# Designing a minibinder for a Clostridium ThiJ/PfpI domain-containing protein

Target sequence: MKKIALFIFEGMADYQITFSSHLISSSGAYELVTISYDKNPVKGVSGITYMPDMVLEDIEYEDFEGIIIPGGWNGDYRNELGNLILYFKDNNKLVAGICGAGTVYLAKSGALENVTYTTPIKKWTEKYKETFGEEDPFNRENYVKAHIAKDLNVITARGNSFIDFSMEICDFLNLFEDKKEKETFRKMFS

Starting minibinder: MKNRLFKINVLRLIVAIHFSKMSDEEYEEVMKLIDELRKTKDEEEARRIYNKILKMLMEIVAR

A model of the two together, with the target as the first chain:
Amino acid sequence: MKKIALFIFEGMADYQITFSSHLISSSGAYELVTISYDKNPVKGVSGITYMPDMVLEDIEYEDFEGIIIPGGWNGDYRNELGNLILYFKDNNKLVAGICGAGTVYLAKSGALENVTYTTPIKKWTEKYKETFGEEDPFNRENYVKAHIAKDLNVITARGNSFIDFSMEICDFLNLFEDKKEKETFRKMFS
Amino acid sequence: MKNRLFKINVLRLIVAIHFSKMSDEEYEEVMKLIDELRKTKDEEEARRIYNKILKMLMEIVAR
């Protein structure tokens, strides 16, 4: 069964990716695999503790069809995550990030340089610098004012658009029969 | 039928979301049809059952 990576970390906005996780893990087509820098438990903003399935260092990139990154206010971005993101970007596999950390980590990796994207972070103010670092990682020329953006294999979203985020991920993963089915299901999730 | 298991599990999720809008009779009928969809091997019958479930659920959701 093909694998989808869910990158998890301390303080992630887990509510933003659990709907996606439900749809993917119940699809019969993909296995959802939680990945972190180490095996230490992580706590989401929900208060739920998650045990990573795998550490990033140990994964075989070719076994995976993409990555999903939740929002959150955690500045621990490492180059090894960026390498994984760019592997998926360059191999036309899923690259999806939502809200704060989800779009910041994609930007830091370089995955957003040549695609249109959205993010809640309109300006790189002091609060973002304190958490994520001094340098604005976003190519602002490619920013679109939207709740969700999809360009090639890259999906980005505002945090409150987590249902549409799930719909675009499932659409990329070819889980819907057609656009009519996708729209019918979308309406019934609201 | 493309991704039959996915369809089944999404339909079950929709039922769970809108459970309180359903009469006991509607719930039983929808869940029976979902089980039939899972079991039937005939693709034309599977499509008929799927479309019937969708029509029922769209009506319930619209209330």

All structures and changes in binding described here were computed, not measured.

## The rim of the site and the N-terminal loop

The first variant combined the binder replacements L5->D, M22->F and V61->I, and ranked level with the starting design. In helix 1, D5 only grazed target S26, S27 and G28, as the leucine had. Loop position 22 stayed clear of the target, and I61 in helix 3 kept the valine's contact with target M188. The start remained the running best.

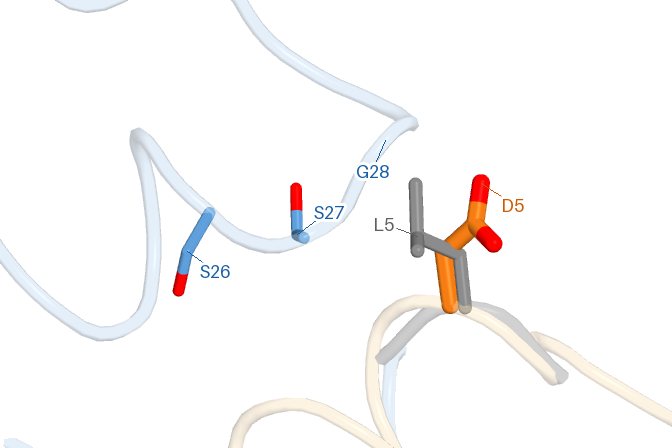
Binder L5->D near target S26, S27 and G28, with the old side chain gray, the new one orange and target residues blue. Only one of the repeated predictions is pictured each time, with dashes for its possible hydrogen bonds; a bond that most other predictions lack is treated as absent in the text.

K2->S, N3->G, L57->I and M58->E together were predicted to bind more weakly. Binder K2 and N3, in the N-terminal loop, had hydrogen-bonded to the target backbone across N174, L175 and F176, whereas serine and glycine made no lasting contact. In helix 3, I57 settled against target M188, while E58 kept that residue but lost T184. The detached loop was the likeliest cost.

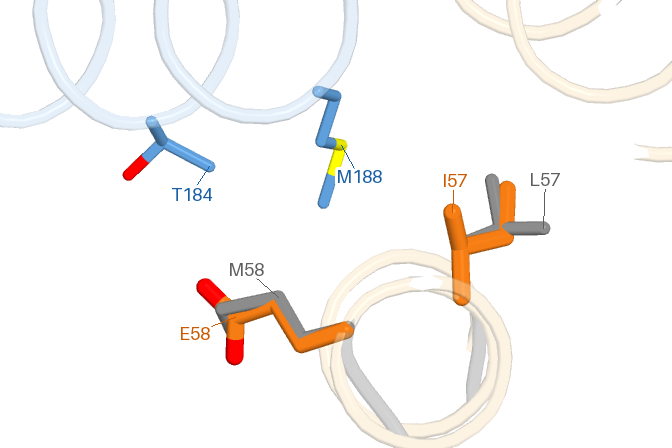
Binder M58->E and L57->I beside target T184 and M188.

A variant with N3->K, L13->M, R47->F and Y50->F underperformed in silico. Binder L13 in helix 1 had rested on target F19 and F189, while R47 and Y50 in helix 3 had bonded to target E177 and E181. Phenylalanine can make neither polar bond, but the new complex was too uncertain to show what happened.

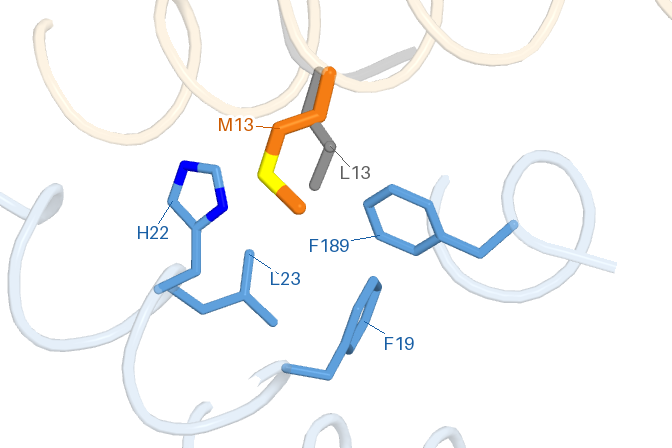
Binder L13->M with target F19, H22, L23 and F189.

The pair N3->M and Y50->H also ranked worse. Methionine lacks the amide with which binder N3 could bond to the target backbone, and histidine might not reach target E181. Without a reliable model of the complex, both explanations remained conjecture.

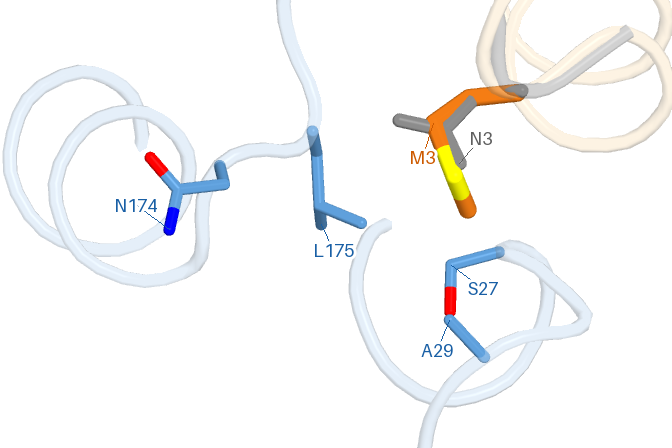
Binder N3->M with target S27, A29, N174 and L175.

## The acidic patch and the surroundings of target M188

K7->N with L54->V was predicted to impair binding. Binder K7 in helix 1 had formed salt bridges with target E177 and E181, whereas L54 in helix 3 had only brushed target T184, F185 and M188. Losing the positive charge was a plausible cause, although the variant's placement was uncertain.

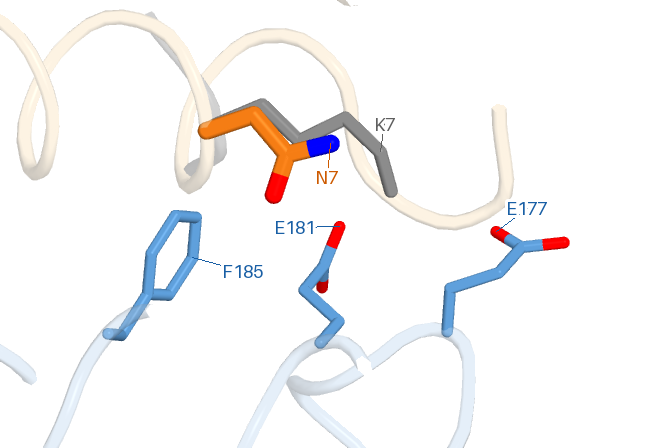
Binder K7->N with target E177, E181 and F185.

L5->T and V61->M were predicted to be harmless, though no improvement, and were not kept. Binder T5 sat more snugly against target G28 than the leucine had, and M61 still touched target M188. Both positions appeared tolerant.

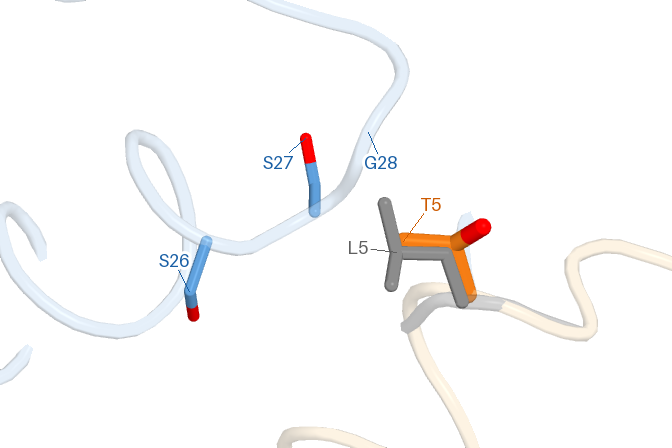
Binder L5->T beside target S26, S27 and G28.

The variant with I8->V and M58->E outperformed the start in silico and became the running best. Binder position 8 in helix 1 made no stable target contact with either side chain. E58 gave up target T184 but kept M188, which binder L57 now also packed against. These shifts did not clearly explain the gain, but they suggested that M58->E had not caused the earlier loss.

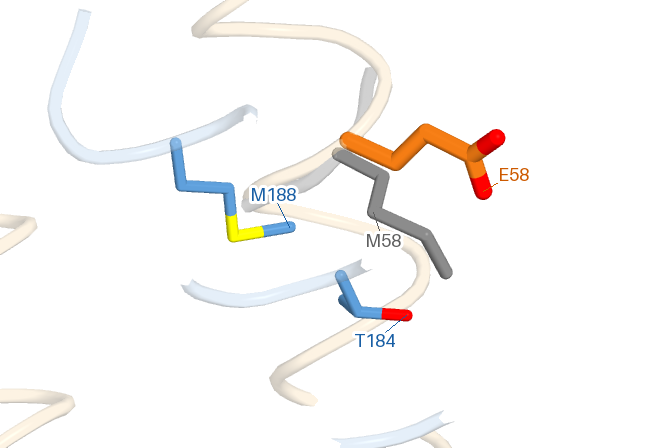
Binder M58->E beside target T184 and M188.

F6->Y, Y50->S and L57->F together ranked far worse. Binder F6 in helix 1 had nestled among target S27, C170, L175 and F176, a largely nonpolar site that might accommodate a hydroxyl poorly. Serine was probably too short to reach target E181, and phenylalanine added bulk near target M188. No dependable structure emerged to test these ideas.

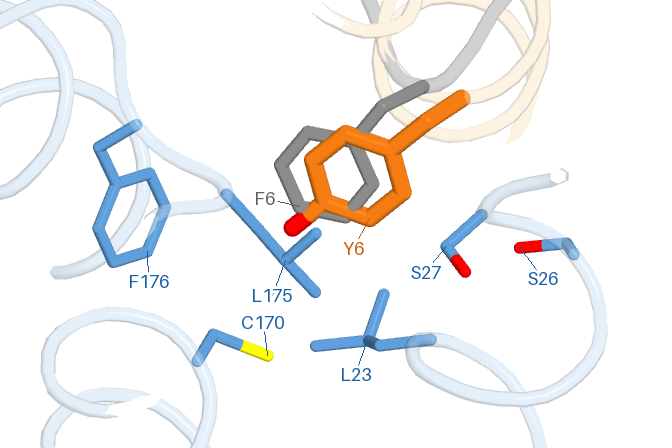
Binder F6->Y with target L23, S26, S27, C170, L175 and F176.

## Polar contacts along the target backbone

Weaker binding was predicted for K2->L, N3->Q, L57->V and E58->K. Binder L2 leaned on target E177 and Q3 on target L175, but the hydrogen bonds from both positions disappeared. V57 and K58 still touched target M188. Because glutamine kept the amide yet lost the bonds, side-chain length seemed to matter at position 3.

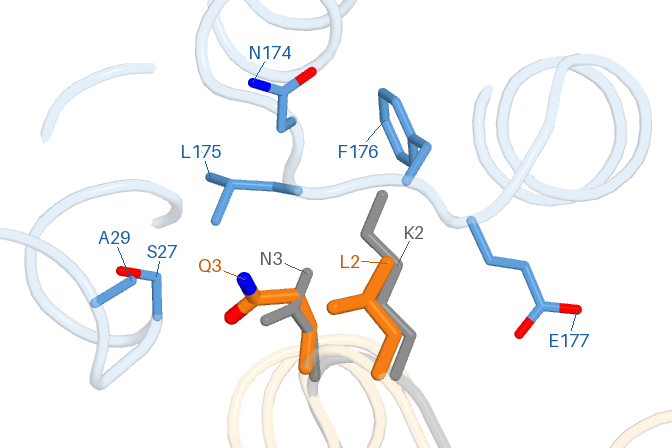
Binder N3->Q and K2->L with target S27, A29, N174, L175, F176 and E177.

Combining N3->V, K7->F, N9->H and E58->D was predicted to be very harmful. The first two put nonpolar groups where the binder had made hydrogen bonds and salt bridges. N9 in helix 1 had bonded to the backbone of target S26, and E58 had touched target M188. The new arrangement could not be modelled with confidence, so the cause stayed open.

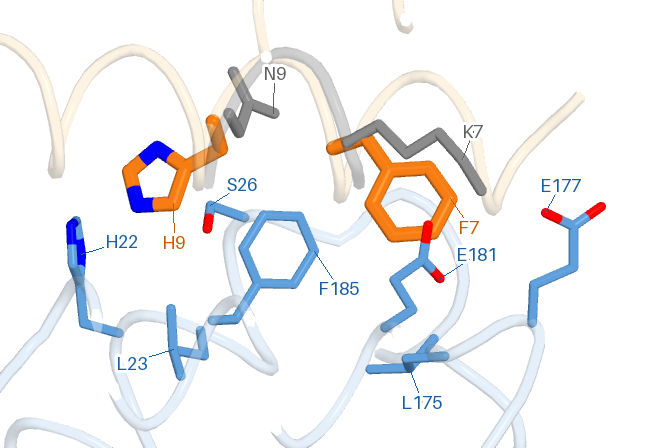
Binder K7->F and N9->H with target H22, L23, S26, L175, E177, E181 and F185.

## The hydrophobic face and its neighbours

I14->L, I17->L and S20->K, all in helix 1, were predicted to bind more tightly and were carried forward. Like the isoleucines, binder L14 lay against target F185, M188 and F189, and L17 against F189. Position 20 stayed off the target, while binder Y50 gained contact with target F185. Leucine branches farther from the backbone and favors helices, so it may have fitted this greasy surface better.

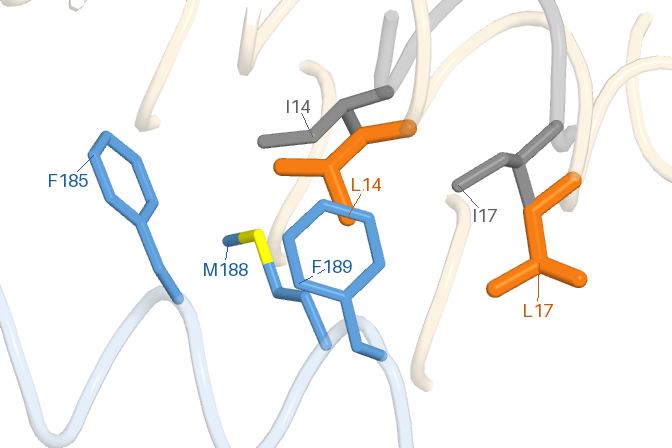
Binder I14->L and I17->L against target F185, M188 and F189.

N3->L, F6->W and R47->H underperformed the running best by a wide margin in silico. Binder L3 touched target L175 without hydrogen bonding, and H47 lost the salt bridge to target E177. W6 left target C170, reached S26 and F185, and bonded to the backbone of L23. Meanwhile binder N9 lost target S26 and binder Y50 lost target F185, suggesting that the larger ring displaced its neighbours.

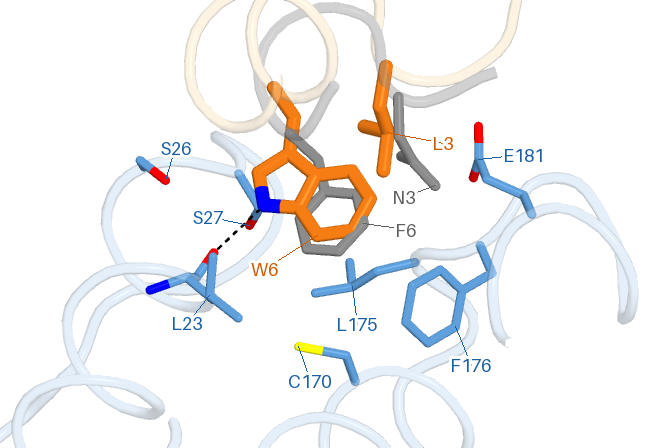
Binder F6->W and N3->L with target L23, S26, S27, C170, L175, F176 and E181.

The set N9->Q, R47->P, Y50->R and V61->I ranked worse. Binder Q9 still touched target S26 but no longer hydrogen-bonded to it. P47 abandoned target E177, and proline may also have distorted helix 3. R50 formed a salt bridge with target E181 but lost the tyrosine's contact with F185. Neither that bridge nor closer packing of I61 on target M188 was evidently enough to compensate.

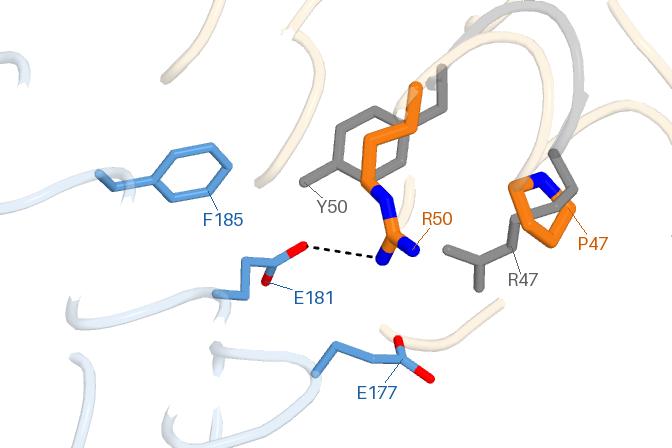
Binder Y50->R and R47->P with target E177, E181 and F185.

K7->L, V10->A and L13->Y were predicted to impair binding severely. Binder L7 exchanged its salt bridges for packing on target E181 and F185. In the middle of helix 1, A10 kept target F185 but fell short of F189, while Y13 retained the leucine's partners, target F19, H22 and F189. Binder L57 and E58 also came away from target M188. Lost charge pairing and thinner packing probably both contributed.

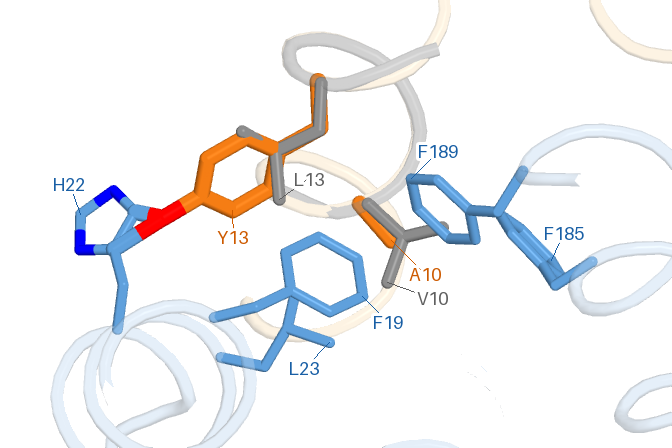
Binder L13->Y and V10->A with target F19, H22, L23, F185 and F189.

V15->T, L17->K, F19->Y and M22->F were predicted to improve binding, and this variant became the running best. Binder positions 15 and 19 in helix 1 and 22 in the following loop had no steady target partner before or after. K17 kept the leucine's contact with target F189, added M188, and hydrogen-bonded to the F189 backbone. Lysine can pack with its carbon chain while its tip donates a hydrogen bond, which made it the likeliest contributor, though it was not tested alone.

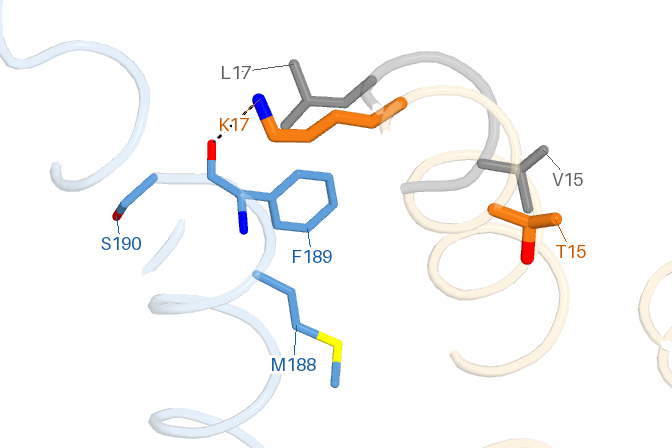
Binder L17->K and V15->T with target M188, F189 and S190.

Much weaker binding was predicted for L5->M, K7->R, L14->I and K17->I. Binder M5 loosened its contact with target S27, while R7 kept the salt bridges and I14 kept the same hydrophobic partners. I17 still touched target F189 but lost M188 and the backbone hydrogen bond. Binder K2 also lost its packing on target N174 and its bond to F176. Those losses offered the clearest explanation, although restoring isoleucine at position 14 may have hurt too.

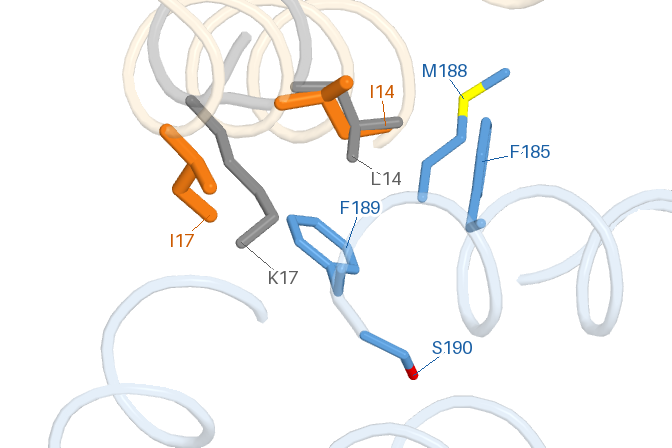
Binder L14->I and K17->I with target F185, M188, F189 and S190.

## What the target wants from a binder

The best design overall carried I8->V, I14->L, V15->T, I17->K (by way of leucine), F19->Y, S20->K, M22->F and M58->E. It ranked far better than the start, and its interface was predicted with confidence.

Final sequence: MKNRLFKVNVLRLLTAKHYKKFSDEEYEEVMKLIDELRKTKDEEEARRIYNKILKMLEEIVAR

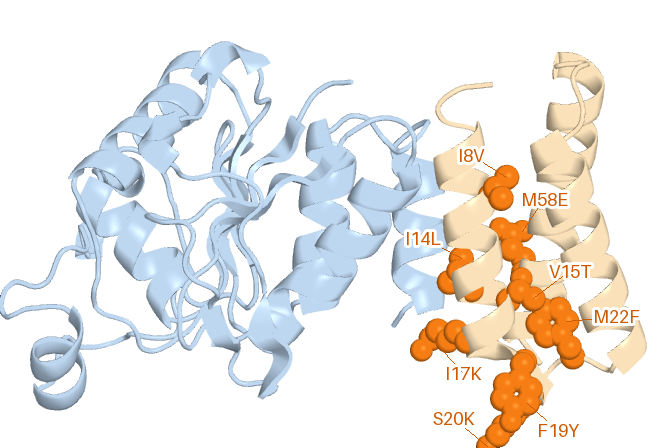
The final complex, with the target pale blue, the binder pale orange and side chains that differ from the start as orange spheres.

The predictions favored a hydrophobic core with polar anchors around it. Binder V10, L13 and L14 supplied aliphatic cover for the surface formed by target F185, M188 and F189, while F6 occupied the site by target C170, L175 and F176. At the edge, lysine at binder position 17 combined packing with a backbone hydrogen bond.

Binder K2, N3 and N9 provided hydrogen bonds to the target backbone. Target E177 and E181 were best matched by positive charges at binder positions 7 and 47 and by Y50, which both hydrogen-bonded and packed. Binder positions 5 and 61 appeared more forgiving.

The predictions argued against enlarging binder F6, shrinking V10, lengthening or replacing the asparagines at positions 3 and 9, and removing the charges that faced the acidic patch. Because replacements always came in groups, each of these preferences remained an inference.